Mutating a minibinder against a LysR family regulator

The target is a LysR family transcriptional regulator from Pseudomonadota, possibly just one domain of it: MPRLAGFHERHPGLEVRVVSALSPLTAAPEPFDVAIQTTGRAAGSARLAFTASDEIFPVAAPGLVPSRALPLPAAGLARYPLLSHRVLPQDWMDWPGWFEAVGHPMPKRARITGFDSFPLVLQAAVAGQGIALGWRNTVSGLIADGKLLRLCDEAVFRPTEISVFRGARRGNHAETDALLSWLREELTERPTG

The starting minibinder is: MIEETYSVGGKYEITIRVDPDGSFAEITIERSPDADDDSLDELREAFKFVFDLLLSLMFRASQ

Computed backbone of the complex, before any changes:
Amino acid sequence: MPRLAGFHERHPGLEVRVVSALSPLTAAPEPFDVAIQTTGRAAGSARLAFTASDEIFPVAAPGLVPSRALPLPAAGLARYPLLSHRVLPQDWMDWPGWFEAVGHPMPKRARITGFDSFPLVLQAAVAGQGIALGWRNTVSGLIADGKLLRLCDEAVFRPTEISVFRGARRGNHAETDALLSWLREELTERPTG
Amino acid sequence: MIEETYSVGGKYEITIRVDPDGSFAEITIERSPDADDDSLDELREAFKFVFDLLLSLMFRASQ
Repeated sequence: MPRLAGFHERHPGLEVRVVSALSPLTAAPEPFDVAIQTTGRAAGSARLAFTASDEIFPVAAPGLVPSRALPLPAAGLARYPLLSHRVLPQDWMDWPGWFEAVGHPMPKRARITGFDSFPLVLQAAVAGQGIALGWRNTVSGLIADGKLLRLCDEAVFRPTEISVFRGARRGNHAETDALLSWLREELTERPTG
Repeated sequence: MIEETYSVGGKYEITIRVDPDGSFAEITIERSPDADDDSLDELREAFKFVFDLLLSLMFRASQ
């Protein structure tokens, strides 16, 4: 995931003002022009514009797994600490579900370390503390920046993992259409891997 | 919600708001009354930056 300094370097003509505040949850009608849900949990909304796929595969920092051992077979994953996002109810993909979906028995002695948020899981993975499950659209920047590597050829494909919603705000129709069209192309044309 | 705002060409302000768990993001675009087709093209050129920033905020990975 790019840092803010990296964003400015890549986009020098854009002005960024950071307001670091806990904004109240909005109760106002029409709070947004576009919204994105990335956990496969869609709000029940008539304003769904489109869904997009993602895929889920193991990732880790370079050097955790020796390069000559890549790609790891699924059986090899249990040789390393497995990092987990724990949520109640557990409706995010987790290691038992991933192994089941790729058709491999859950290793008997897997060492699993749980975290309360997915960003913490990714931070631990980047720090070399273990293997995490990465969503392609989530980890692609970290892989491109050399902070994580994809470890396995196996992946779980989710055809509707991402939901994109059109808001009901008026007066920005052309801008909203442009952003939605761009997002549709970006999320459906992104290469795997 | 974590919130960031930035401007594009002096004609648009884009605000991104993200839930603390990173699973949901909202985008609002505030347009100047004198924005035109050239301004919209400028906005389109900024979409990659907007998306990269949105992903960064949704994951909040520290460096």

None of these binders has been made or tested, so every structure and binding effect here is a prediction.

Which is predicted to bind more tightly, the I29→Y/R31→H variant or the starting design? The starting design, which remains the parent sequence until a variant beats it. Both positions lie in the binder's third strand. Tyrosine adds hydrogen bonds to the target's T176 but gives up a backbone bond to N172. The shorter, mostly uncharged histidine turns arginine's salt bridge with the target's E175 into a hydrogen bond, and binder Y12 loses that glutamate too. A weaker hold around E175 may be the cost.

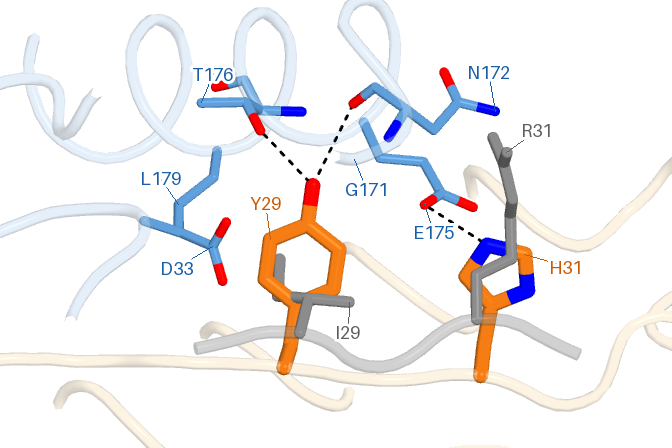
I29→Y/R31→H near the target's D33, N172, E175 and T176, with old side chains gray, new ones orange and target residues blue. Throughout, dashed lines are the polar contacts of just the one model drawn; the description keeps to bonds found in a majority of the models.

If the parent sequence acquires F47→V/A61→Y, which way is binding expected to move? Downward. F47, on the binder's helix, rests against the target's A178, L179 and W182, and the smaller valine no longer reaches A178. Near the binder's tail, A61 only grazes the target's Q123, and tyrosine finds no lasting partner. A less well filled hydrophobic patch is the likelier cause, though the mutations are not tried separately.

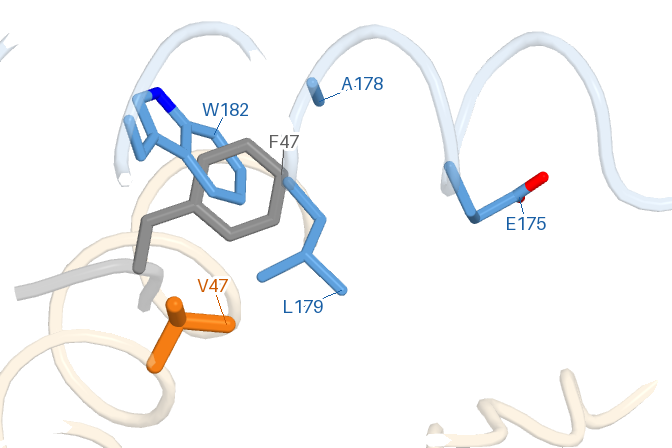
F47→V beside the target's A178, L179 and W182.

Does S23→T/E30→D make this a weaker binder in the model? No, a much stronger one, and this variant becomes the parent sequence. In the loop before the binder's third strand, threonine keeps serine's backbone pairing with the target's T38 and its contacts with T39 and W92, while adding hydrogen bonds to Q37. At binder position 30, aspartate preserves the salt bridge to the target's R169. The first strand also gains backbone bonds, from S7 to the target's R17 and from G9 to its E15. Threonine's branched side chain may steady the approach to the third strand, but neither mutation can take sole credit.

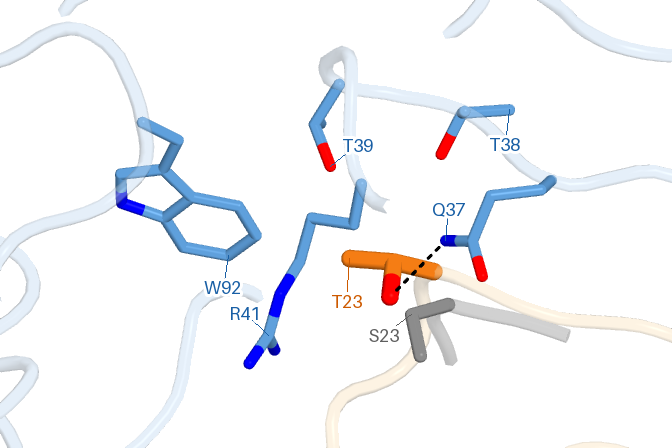
S23→T among the target's Q37, T38, T39 and W92.

Is the F49→V/F51→V variant predicted to retain less affinity than the parent sequence? Yes, it retains less. These rings on the binder's helix cover different patches: F49 meets the target's P2, L4, F7 and V16, and F51 its W182, L183 and E186. V49 touches only F7 and H11, V51 loses E186, and the binder shifts on the target. Valine covers less surface and suits helices poorly, and either could matter.

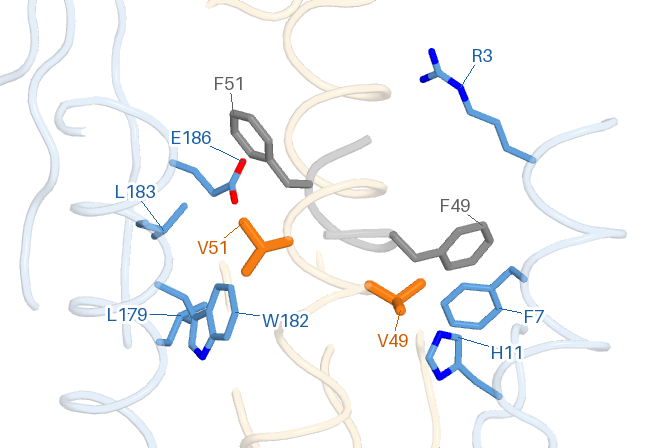
F49→V/F51→V near the target's F7, H11, W182, L183 and E186.

What is the predicted effect of K48→R on binding? Negative. Like lysine, arginine at this helix position leans on the target's W182 and forms a salt bridge with E186. But it also comes close to the target's R190, so repulsion between like charges may spoil an otherwise conservative swap. Farther off, binder D52 and S62 lose contacts with the target's P2 and S117.

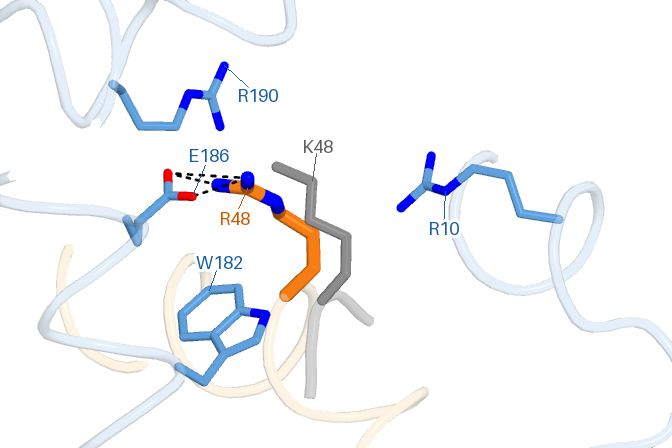
K48→R with the target's W182, E186 and R190.

Between the M1→I variant and the parent sequence, which is modelled as the tighter binder? The parent sequence, by a wide margin. The binder's opening methionine rests on the target's L25, whereas isoleucine only brushes that residue and its neighbors. The binder shifts, losing the backbone bonds from S7 and G9 to the target's R17 and E15. A stiff, branched side chain may be awkward at the entrance to the first strand.

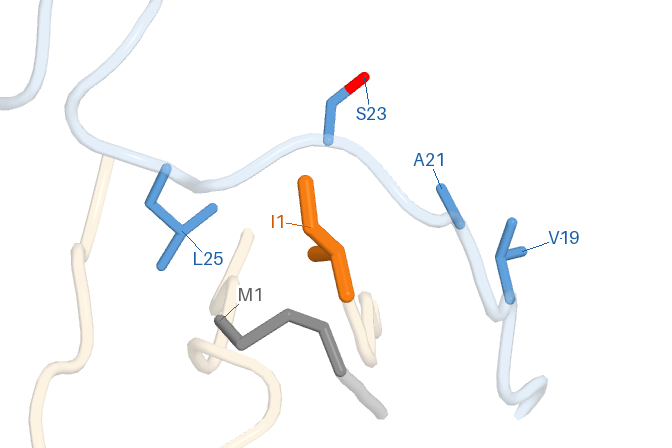
M1→I near the target's V19, A21, S23 and L25.

Suppose the parent sequence takes on A25→E/R31→H: where does predicted binding go? Sharply down, with no reliable placement on the target. In the parent, binder A25 pairs its backbone with the target's I36, and R31 forms a salt bridge with E175. A long, charged glutamate may not fit within the paired strand, and histidine probably weakens the bridge, but there are no trustworthy new contacts to check either idea against.

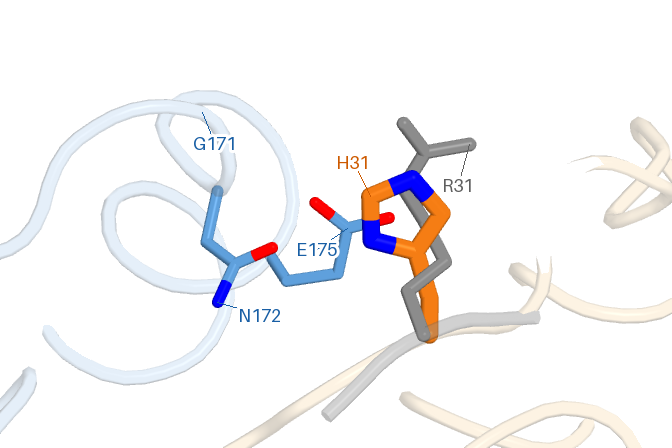
R31→H near the target's G171, N172 and E175, with the variant laid onto the parent's pose.

Is L43→V/R44→H expected to weaken binding? Yes, greatly. On the binder's helix, L43 lies against the target's E175 and R44 against A178. Valine keeps no stable contact, histidine only skims A178 and W182, and binder K48 loses its salt bridge to the target's E186. Both replacements have less reach, which suggests that long side chains are needed to span the gap between these helices.

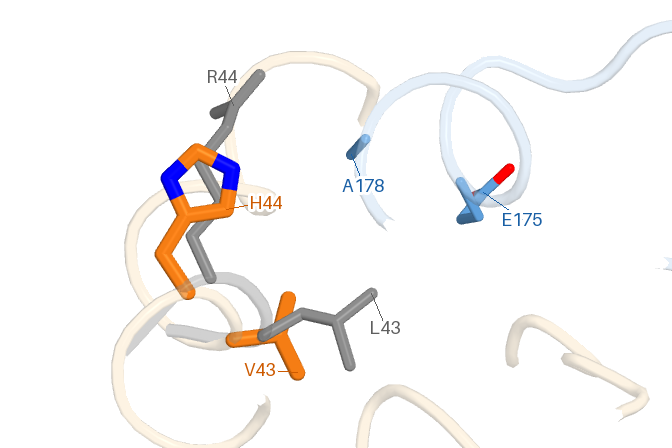
L43→V/R44→H facing the target's E175 and A178.

Does the T5→E variant hold less predicted affinity than the parent sequence? Yes, less. T5, in the binder's first strand, pairs its backbone with the target's V19. Glutamate pairs with the target's R17 instead, while binder S7 moves from R17 to E15, so the strand slips out of its earlier alignment. Binder E13 gains a salt bridge with the target's R17, apparently too little to compensate. Threonine's preference for strands may help hold the pairing in place.

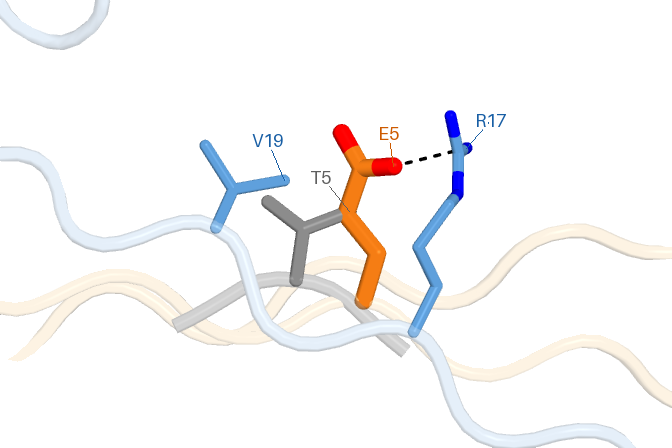
T5→E beside the target's R17 and V19.

How does R31→Q/F49→M affect modelled binding? Negatively, and strongly so. Neutral glutamine cannot keep binder R31's salt bridge and hardly meets the target's E175. Flexible methionine keeps the target's F7 but trades P2, L4 and V16 for H11 and L14. Backbone bonds along the binder's first strand go as well. The lost charge and the lost ring are both plausible causes.

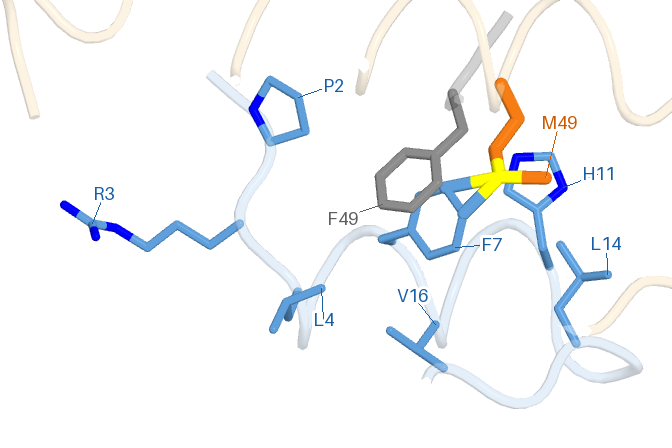
F49→M among the target's P2, L4, F7, H11, L14 and V16.

Set E26→K against the parent sequence: which should bind more tightly in the model? The parent, by far. E26, in the binder's third strand, lies against the target's F32. Lysine keeps that contact, touches the target's L25 and adds hydrogen bonds to the backbone of its L25, A28 and E30. Elsewhere, binder D52 and F59 lose interactions with the target's P2 and Q123. The local contacts do not explain so large a drop, a reminder that extra hydrogen bonds need not mean a better design.

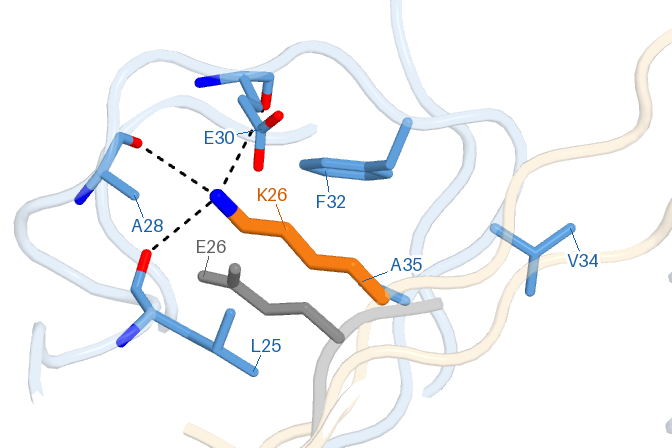
E26→K near the target's L25, A28, E30 and F32.

Were the parent sequence to gain E3→D/F47→L, which way would computed binding move? A long way down. Binder E3, in the first strand, hydrogen bonds to the target's S23, which the shorter aspartate only grazes. Leucine at binder position 47 still meets the target's A178, L179 and W182. Binder S7 and G9 lose their backbone bonds, and K48 its salt bridge. Aspartate's short reach and poor fit to strands may contribute, but leucine may also fill the patch less well than a ring.

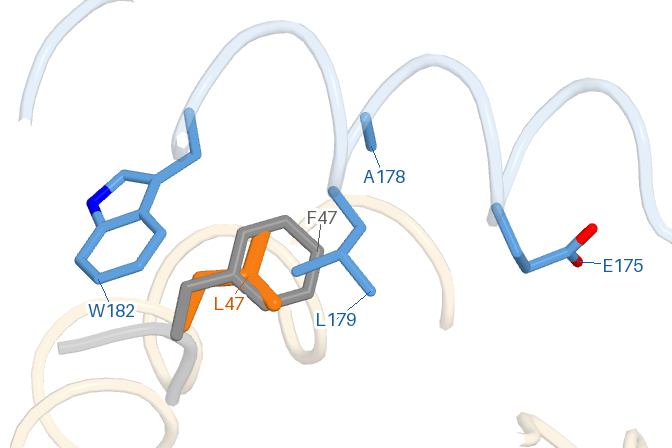
F47→L against the target's A178, L179 and W182.

Does A25→P weaken predicted binding? Yes, severely, and the model cannot settle on a bound arrangement. Binder A25 pairs backbone to backbone with the target's I36. Proline has no amide hydrogen to donate and bends a strand, so it probably breaks the sheet the proteins share. Neither proline nor the earlier glutamate, tried with a partner mutation, yields a credible complex here.

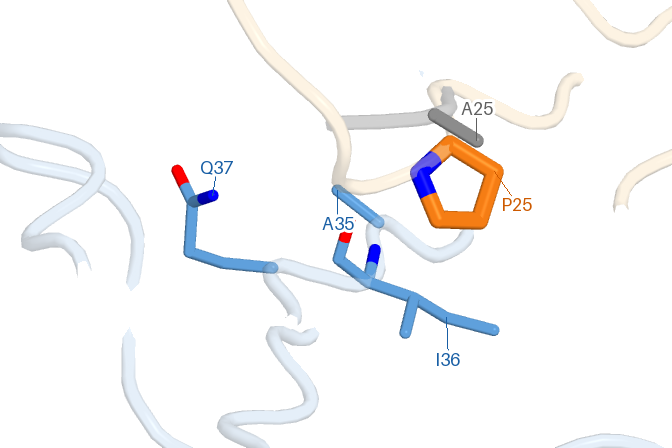
A25→P beside the target's A35, I36 and Q37, with the variant laid onto the parent's pose.

Is the E26→A variant expected to keep less affinity than the parent sequence? Yes, it keeps less, though the drop is smaller than with lysine. Alanine still touches the target's F32, but binder T5, S7 and G9 lose their backbone bonds to the target's V19, R17 and E15. Negative, neutral and positive side chains thus fall in that order, hinting that charge matters here, although no salt bridge accounts for it.

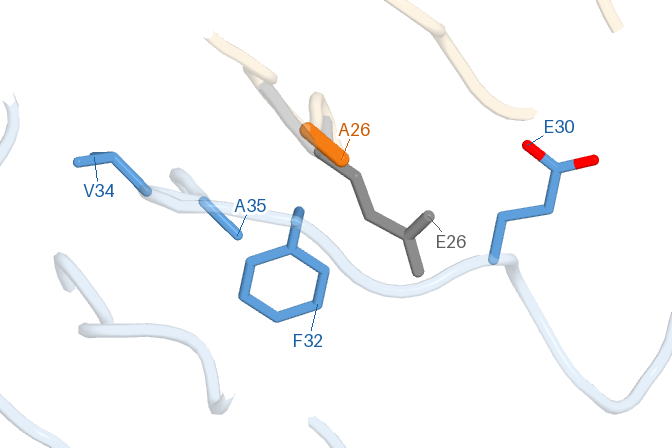
E26→A near the target's E30, F32, V34 and A35.

What verdict describes the predicted effect of T5→Q on binding? Negative. Like glutamate, glutamine moves this binder position's backbone pairing from the target's V19 to R17, and it also hydrogen bonds to that arginine. Binder S7 and G9 lose their backbone bonds, and Y6 leaves the target's V18. Since charged and neutral replacements slip alike, threonine's short, branched shape probably matters more than charge.

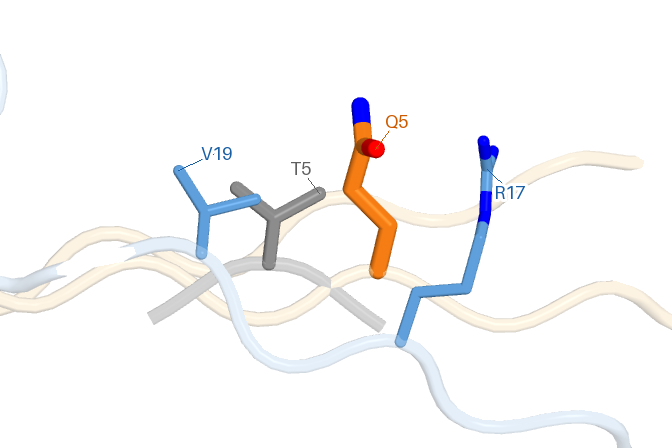
T5→Q with the target's R17 and V19.

Which has the tighter predicted hold on the target, the M1→G variant or the parent sequence? The variant, which becomes the new parent. Glycine gives up methionine's contact with the target's L25 and only skims S23, P24 and L25. Yet binder T5 gains a backbone bond to the target's S20, S7 settles against its R17, and the binder's own R17 takes up contact with L25. Given the isoleucine result, a small, flexible terminus may leave the first strand freer to pair.

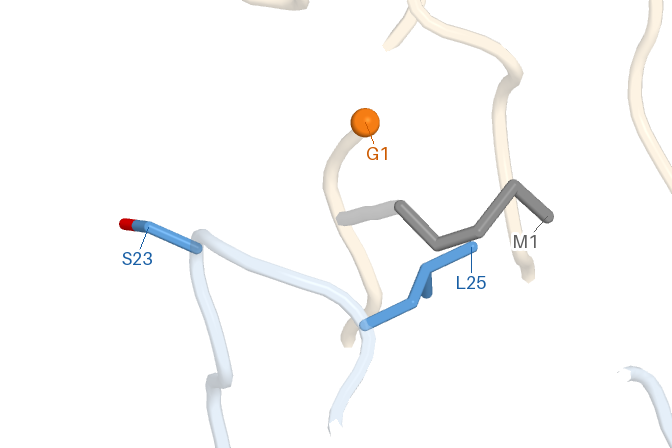
M1→G near the target's S23 and L25.

The best design overall carries M1→G/S23→T/E30→D and is predicted to bind much better than the start, with a confidently modelled interface: GIEETYSVGGKYEITIRVDPDGTFAEITIDRSPDADDDSLDELREAFKFVFDLLLSLMFRASQ

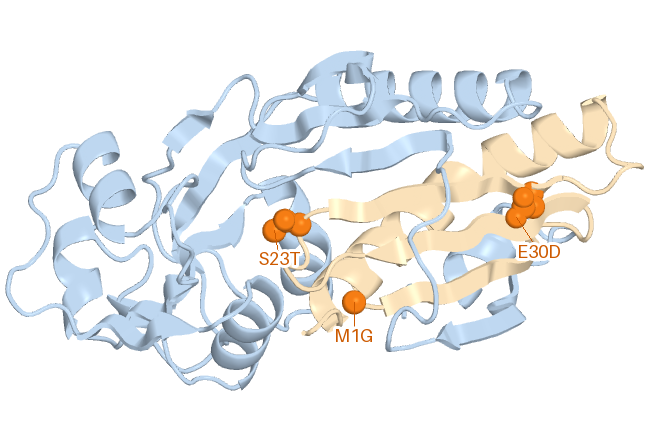
The final complex, with the target pale blue, the binder pale orange and side chains that differ from the start shown as orange spheres.

The predictions favor a binder that pairs strands with the target in two places. Binder residues 3 to 9 run along the target's E15 to L22, and prefer threonine at position 5 and glycine ahead of them at position 1. Binder residues 23 to 29 follow the target's D33 to T38, doing best with threonine at 23, alanine at 25 and glutamate at 26. Around these strands, the favored charges are aspartate at binder position 30 for the target's R169, arginine at 31 for its E175, and lysine at 48 for its E186.

On the binder's helix, the predictions favor long side chains at 43 and 44 and phenylalanine at 47, 49 and 51, covering the target's surfaces around W182 and F7, though that evidence comes from paired mutations. They disfavor shrinking those residues, isoleucine at the binder's start, long polar side chains at 5, proline at 25, lysine at 26, and an arginine at 48 that approaches the target's R190.